# Designing an antibody Fv against a SleB-domain protein

The target is a bacterial cell wall hydrolase SleB domain-containing protein, possibly represented here by a single domain.

Target sequence: MTINYKSAPDIAARTAWGEARGEGAPGMQAVLNVVANRAAQPCWWGRSILSVCLKAEQFSCWNENDPNREKLLAVTEADPEFVTASSLAESLVAGTLADITGGADHYYSAFIAAPGWTIGRKPTAHIGHQLFYRLGPYGRALEASA

The binder is an antibody Fv, pairing the variable domains of a heavy chain (HC) and a light chain (LC).

Starting sequences: VH: QVQLQESGPGLVKPSETLSLTCTVSGFSVDNYYWHWVRQAPGKGLEWLGVILLGGKTVYNTPFTSRLTISVDTSKNQFSLKLSSVTAADTAVYYCARDKGSYLDHWGQGTLVTVSS VL: EIVLTQSPDFQSVTPKEKVTITCRASQSVYNYLHWYQQKPDQSPKLLIKHASTLHSGIPSRFSGSGSGTDFTLTINSLEAEDAATYYCQQFDKGPMTFGQGTKLEIK

The predicted pose of the binder on its target:
């Protein structure tokens, strides 16, 4: 199967699945909420659903050496979590996906050390094992100094 | 439906390695996080650790030097190895599925006794 | 490590009574507090997720409330089959931890 890198619903579905399939439907929805919130405020992270999802090193499941990448490229609707991701992605593209993150534009896994950009901030949501933050476009400057 | 089944020896000698396998049916082991939890007789639940997507593991602090959790995708299984066991490791061992922060499916549990 | 302290450790109860079990966290866990039921010789079963959301298939006599550090599991009109040990569990900050358990027996 050939991946259409211009299909916003397909790329968003694969992003949600690759990032959060282990977190269930709410976790995948939350990742797509971050995509939507970034796309709605274009800046260094991208200007569209597609460009936000594919921004280098922002969603690690797309990285060449990520253990999930080959699975990401091969997954089909035979996978029930991908069916869920696809449904959420269609809602994202249609503009009907409810935001459960409190407007978040950043997140990290609770399984890793908290990034520098979290210092002095409280999460806007905690969904599954992920912590969500609304930092705005300048939040990355704090992350870069860590 | 998703079903989890623990298997392995019920008796392990002190100082040896406890080894258990959880067989998963109904879903792909590659889609979820998988936990091991144990319960000493008459005691409460104790979290041992988790294996994440891509094979990264997180272990509870007392077990970091003795515990290994691994996955075998071809058999749709994940496993526990606990080295250098003592009588304190006698417990019922459960495997469990994490789906978004809570453990929604549990195996039936298997008693492992550490004795000479 | 976040310590979860349940109260009481043990309670002997009469059918049809209202039962309340508490769980206190040593630090805020927001609403990431879950409740499990374990009947004798069985594995734990999820009852309540995210402090107050009833898991699918669980009878409506079970309910949960609380946020932050103080949480309550309530059983309205207790039934004989509810004799079990109940555990709270958190994952807001690693490691995952459980309360010590509350054993309910039916008179």
């Amino acid at each position: 199967m050939t991946i259409n890198y211009k299909s916003a619903p397909d790329i968003a579905a694969r992003t949600a699945w690759g990032e959060a399939r282990g977190e269930g439907a709410p976790g995948m929805q939350a990742v797509l909420n971050v995509v939507a919130n970034r796309a709605a405020q274009p800046c260094w992270w991208g200007r569209s659903i597609l460009s936000v999802c594919l921004k280098a090193e922002q969603f690690s499941c797309w990285n060449e050496n990520d253990p999930n990448r080959e699975k990401l490229l091969a997954v089909t609707e035979a996978d029930p979590e991908f069916v869920t991701a696809s449904s959420l992605a269609e809602s994202l593209v249609a503009g009907t996906l409810a935001d459960i993150t409190g407007g978040a534009d950043h997140y990290y896994s609770a399984f890793i050390a908290a990034p520098g950009w979290t210092i002095g901030r409280k999460p806007t949501a905690h969904i599954g094992h992920q912590l969500f933050y609304r930092l705005g476009p300048y939040g990355r400057a704090l992350e870069a100094s860590a | 439906q998703v079903q989890l089944q623990e298997s392995g020896p019920g008796l392990v000698k002190p100082s040896e390695t406890l080894s258990l396998t959880c067989t998963v049916s109904g879903f792909s082991v590659d889609n979820y996080y998988w936990h091991w939890v144990r319960q000493a007789p008459g005691k409460g639940l104790e979290w041992l650790g988790v294996i994440l997507l891509g094979g990264k593991t997180v272990y509870n602090t007392p077990f970091t030097s003795r515990l290994t959790i691994s996955v075998d995708t071809s058999k749709n299984q994940f496993s526990l190895k606990l080295s250098s066991v003592t009588a304190a490791d006698t417990a019922v061992y459960y495997c469990a599925r994490d789906k978004g922060s809570y453990l929604d499916h549990w195996g039936q549990g298997t008693l492992v006794t550490v004795s000479s | 490590e976040i310590v979860l302290t349940q109260s009481p450790d043990f309670q002997s109860v009469t059918p049809k009574e209202k039962v309340t079990i508490t769980c206190r966290a040593s630090q805020s866990v927001y609403n990431y507090l879950h409740w499990y039921q374990q009947k004798p010789d069985q594995s734990p079963k999820l009852l309540i997720k995210h402090a107050s959301t009833l898991h699918s298939g669980i009878p409506s006599r079970f309910s949960g409330s609380g946020s932050g550090t103080d949480f309550t599991l309530t059983i309205n009109s207790l039934e004989a089959e509810d004799a079990a040990t109940y555990y709270c569990q958190q994952f807001d900050k690693g490691p995952m931890t459980f309360g010590q358990g509350t054993k309910l027996e039916i008179k």

Numbering is sequential along each chain, and residues without an HC or LC label belong to the target. The site includes a largely helical stretch from W17 to A25, the nearby E81, loop residue F111, and the segment from H126 to H129.

All structures, and all verdicts on binding, are computed rather than measured. Each variant is compared with the baseline, the best design so far.

## 1. HC K99Y

If HC K99Y is introduced into CDR-H3, binding is predicted to improve. The lysine only grazes G22, G24 and E81, whereas the tyrosine rests against all three and hydrogen bonds to E81, although HC N31 loses its packing there. Glycines leave the backbone exposed, which plausibly suits a flat ring. The substitution enters the baseline.

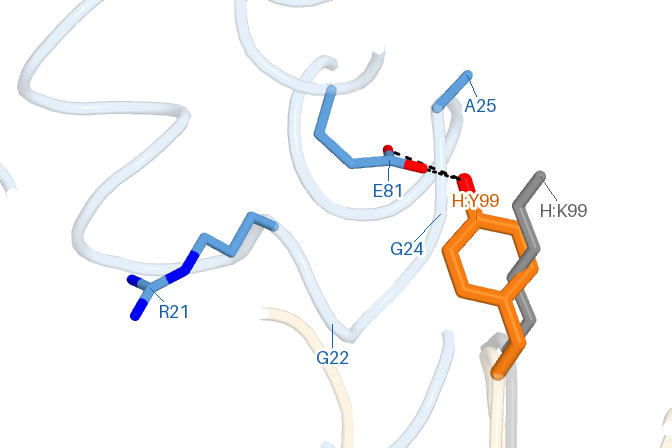
HC K99Y beside R21, G22, G24, A25 and E81, with the old side chain gray, the new one orange and target residues blue. Here and below, any dashes link polar atoms that lie close in one sampled model; the text follows the consensus of the predictions, so the two can differ.

## 2. HC L52M and HC L53F

Together, HC L52M and HC L53F in CDR-H2 render the Fv a more potent binder in the prediction. The methionine keeps the leucine's contact with F111. HC L53 lies against R21 alone, while the phenylalanine spreads across E19, A20, R21 and G22. HC Y33 also gains G22, and HC V50 gains F111. Broader aromatic coverage is an attractive explanation, but neither substitution is tested alone. Both are carried forward.

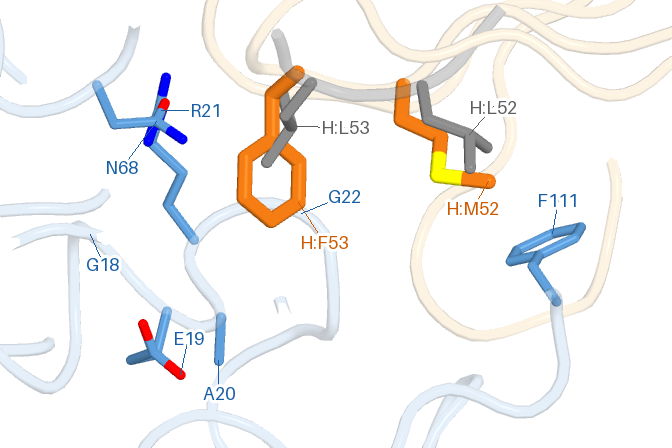
HC L52M and HC L53F with G18 to G22, N68 and F111.

## 3. HC G100S and LC K93E

The binder is modified through HC G100S in CDR-H3 and LC K93E in CDR-L3, and its predicted affinity falls sharply. The serine keeps the backbone hydrogen bond to G22 and adds a bond to the E23 backbone, but HC Y33 stops packing against both residues. The glutamate forfeits the lysine's hydrogen bond to Y108. Either loss might outweigh the new bond, and the baseline stands.

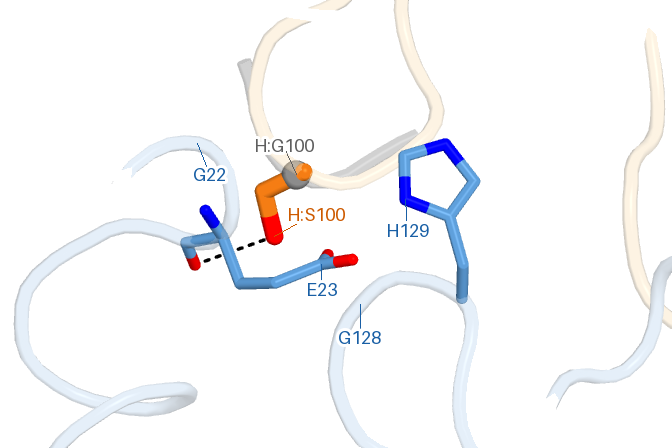
HC G100S near G22, E23, G128 and H129.

## 4. HC V58K

Computed affinity following HC V58K in CDR-H2 turns out much lower. Valine sits against F111, which the lysine hardly reaches. HC Y33 also loses its packing with G22 and E23 and its hydrogen bond to E23. A flexible, charged side chain seems a poor partner for this aromatic ring, and the disturbance appears to spread. The valine stays.

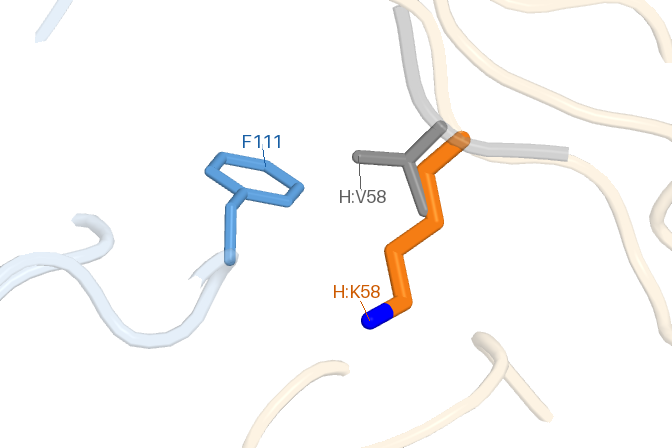
HC V58K beside F111.

## 5. LC F91L

What LC F91L in CDR-L3 produces is essentially unaltered predicted binding. Leucine gives up A110 but keeps F111 and H129, and HC W47 gains contact with F111. A smaller hydrophobic side chain apparently suffices here. With no clear gain, the baseline keeps phenylalanine.

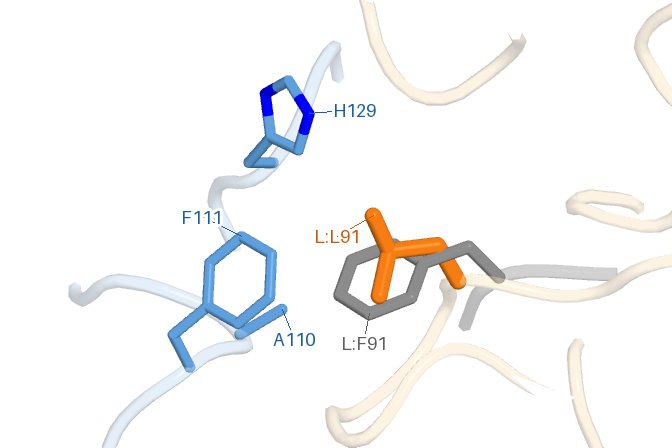
LC F91L with A110, F111 and H129.

## 6. HC M52L and LC K93E

If HC M52L and LC K93E are introduced, binding is expected to weaken. The restored leucine still meets F111, but neighbouring HC F53 slips off E19 and A20. The glutamate loses the Y108 hydrogen bond and finds no lasting partner. Both variants carrying LC K93E fare poorly, though neither isolates it. The pair is dropped.

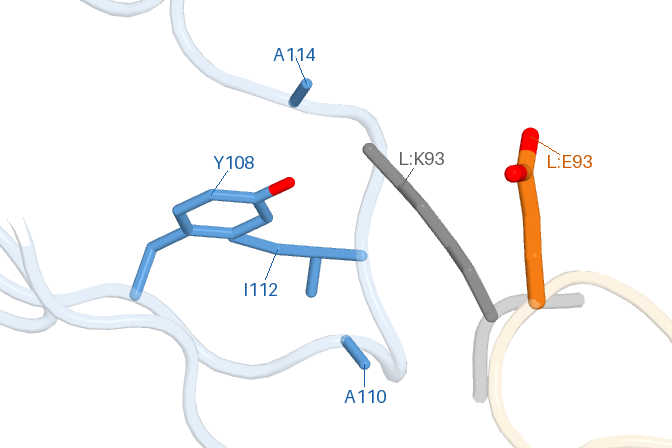
LC K93E near Y108, A110, I112 and A114.

## 7. HC Y33A and HC Y99F

HC Y33A in CDR-H1 and HC Y99F in CDR-H3 render the modelled binder far less potent. In the baseline, HC Y33 spans G22, E23, F111 and H129 and hydrogen bonds to E23, while HC Y99 bonds to E81. The variant cannot be placed reliably on the target, so its contacts are unknown. Removing one ring and both hydroxyls may leave too little to anchor it. Both tyrosines stay.

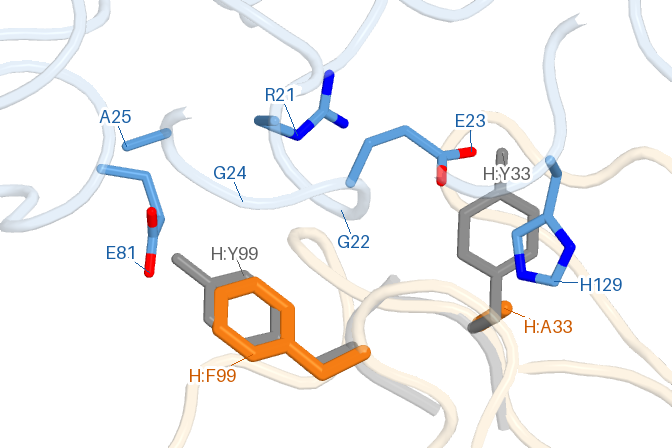
HC Y33A and HC Y99F with R21 to A25, E81 and H129.

## 8. HC D98S and LC Y32Q

With HC D98S in CDR-H3 and LC Y32Q in CDR-L1, the binder's predicted affinity falls steeply. The aspartate touches and hydrogen bonds to H129, and the shorter serine does neither. The tyrosine lies against H126 and bonds to the backbone of H126, I127 and G128, whereas glutamine keeps only the G128 bond. Both substitutions thin the contacts with one segment, and new ones from LC Y30 and LC F91 apparently cannot compensate. Neither is kept.

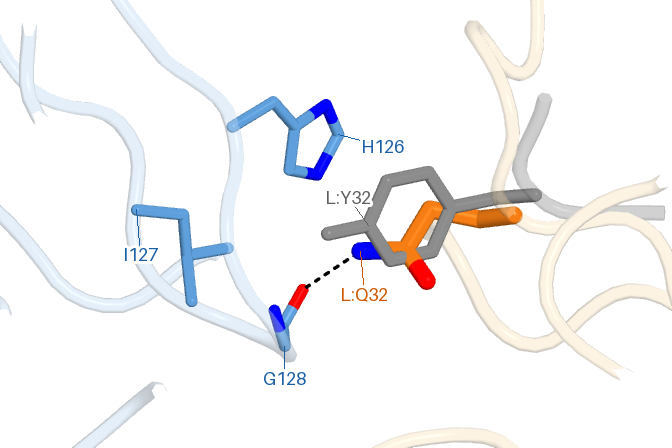
LC Y32Q beside H126, I127 and G128.

## 9. HC G54Q and LC F91L

Predicted affinity following HC G54Q in CDR-H2 and LC F91L turns out far lower. Where glycine merely brushes the target, glutamine contacts D66, P67 and N68 and hydrogen bonds to D66. Yet HC F53 loses E19 and A20, HC Y33 loses G22, and LC L91 holds only F111. Since LC F91L alone is about neutral, suspicion falls on the glutamine, whose bulk may displace its loop. The baseline is retained.

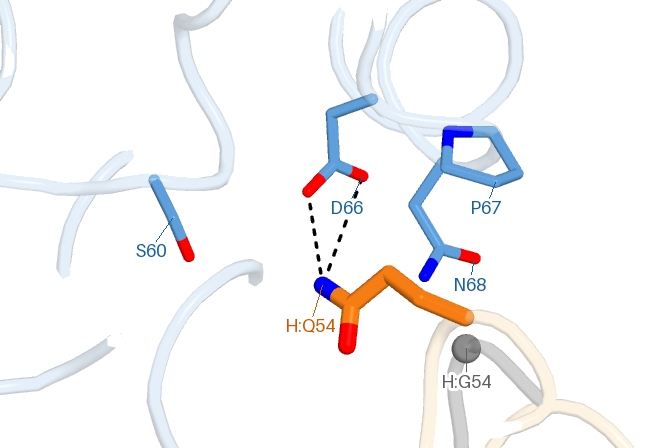
HC G54Q with S60, D66, P67 and N68.

## 10. HC Y33F and LC K93R

What HC Y33F and LC K93R produce is much weaker computed binding. Lacking the hydroxyl, phenylalanine loses the E23 hydrogen bond and retains only H129. Arginine preserves the lysine's charge but not its bond to Y108. HC F53 also loses E19, A20 and G22. Even conservative substitutions can break bonds that depend on precise geometry, and neither is adopted.

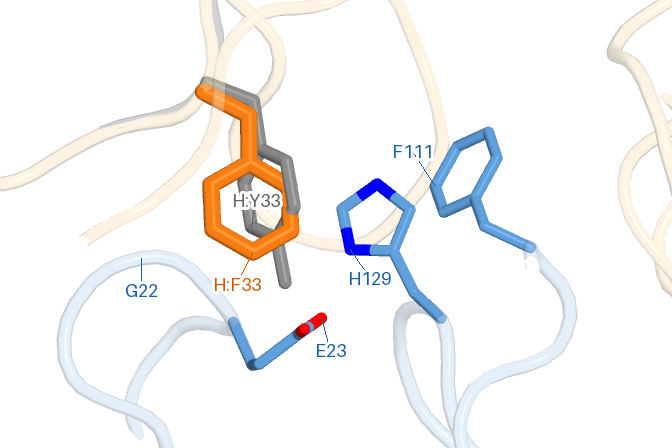
HC Y33F among G22, E23, F111 and H129.

## 11. HC Y33V and HC F53W

If HC Y33V and HC F53W are introduced, binding is predicted to weaken. Valine loses the tyrosine's hold on G22 and E23 and only skims F111 and H129. Tryptophan keeps the phenylalanine's contacts, adding E23 and a hydrogen bond to the G18 backbone, while HC G100 loses its bond to G22. The missing tyrosine is a plausible cause, but the tryptophan's own effect is unresolved. The baseline stands.

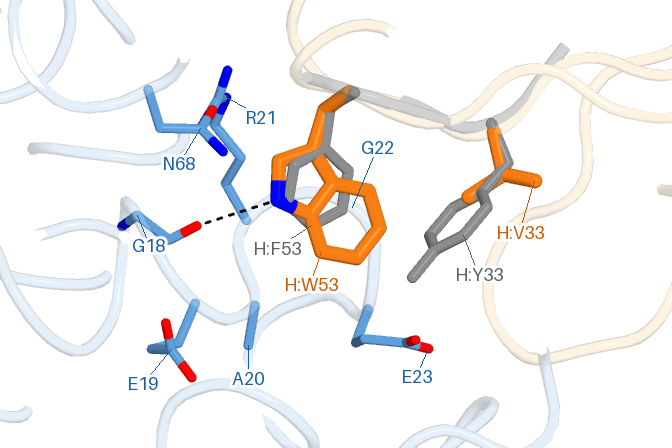
HC Y33V and HC F53W with G18 to E23 and N68.

## 12. HC Y102G and LC N31D

HC Y102G in CDR-H3 and LC N31D in CDR-L1 render the binder more potent in the prediction. Neither position touches the target steadily, before or after. Elsewhere, HC N31 regains E81, LC Y32 trades its I127 backbone bond for another bond to H126, and LC D92 stops packing against H126. These shifts do not clearly explain the gain, which may be indirect. Both substitutions join the baseline.

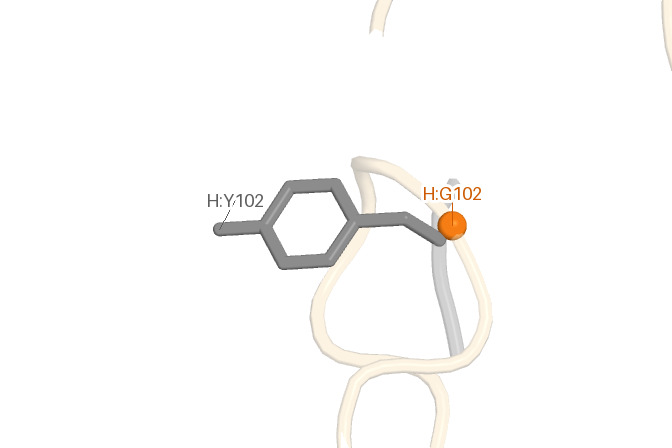
HC Y102G, with no target residue close enough to draw.

## 13. HC F53L and HC Y99K

Through HC F53L and HC Y99K the binder recovers two starting residues, and its modelled affinity falls markedly. Leucine loses E19. Lysine forms a salt bridge with E81 but packs only against G24, and both HC N31 and HC G100 lose their backbone bonds to G22. Charge pairing seems unable to replace the two rings, so the baseline keeps them.

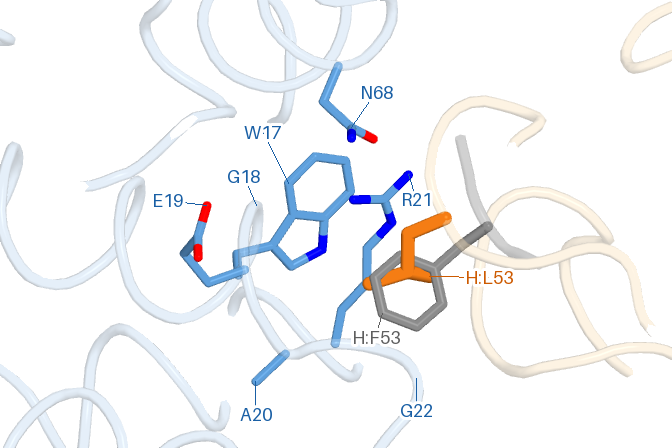
HC F53L beside W17 to G22 and N68.

## 14. HC F53L and HC G100S

Computed affinity following HC F53L and HC G100S turns out lower. The phenylalanine's footprint from E19 to G22 shrinks to R21 with leucine. Serine again bonds to the E23 backbone, and HC Y33 again loses G22. The extra bond apparently does not repay the lost packing, and neither substitution is kept.

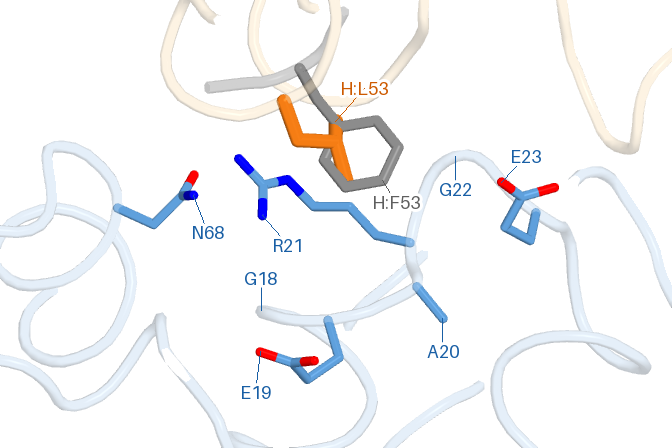
HC F53L with G18 to E23 and N68.

## The resulting design

The best design is variant 12, which carries HC L52M, HC L53F, HC K99Y, HC Y102G and LC N31D. It is predicted to bind far better than the starting Fv, and its interface is modelled with confidence.

Final sequences: VH: QVQLQESGPGLVKPSETLSLTCTVSGFSVDNYYWHWVRQAPGKGLEWLGVIMFGGKTVYNTPFTSRLTISVDTSKNQFSLKLSSVTAADTAVYYCARDYGSGLDHWGQGTLVTVSS VL: EIVLTQSPDFQSVTPKEKVTITCRASQSVYDYLHWYQQKPDQSPKLLIKHASTLHSGIPSRFSGSGSGTDFTLTINSLEAEDAATYYCQQFDKGPMTFGQGTKLEIK

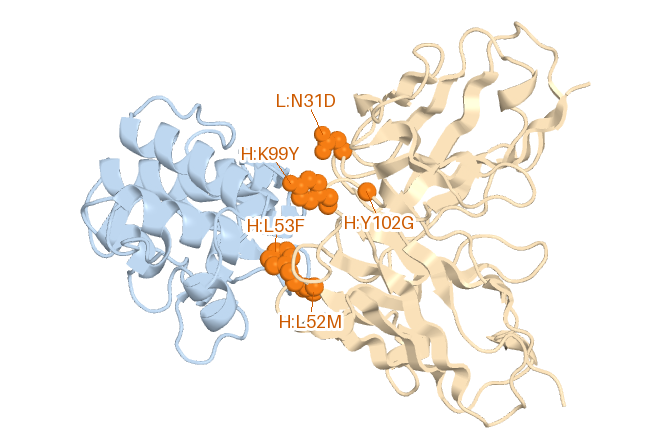
The final complex, with the target pale blue, the binder pale orange and side chains that differ from the start as orange spheres.

## What this target wants

The predictions favor aromatic rings over the stretch from E19 to G24: tyrosine at HC 99, which also bonds to E81, phenylalanine at HC 53, and tyrosine at HC 33, which bonds to E23 and reaches F111 and H129. Of these, only HC Y99 is supported by a substitution made alone.

Around F111, they favor hydrophobic side chains: methionine at HC 52, valine at HC 58, and phenylalanine or leucine at LC 91. Along H126 to H129, they favor keeping LC Y32 and HC D98 as hydrogen-bonding partners. HC G102 and LC D31 help as a pair without steady target contact.

The predictions argue against lysine at HC 58 and, on paired evidence, against replacing HC Y33 or LC K93 or enlarging HC G54 or HC G100. Above all, they discourage adding a hydrogen bond at the expense of existing aromatic packing.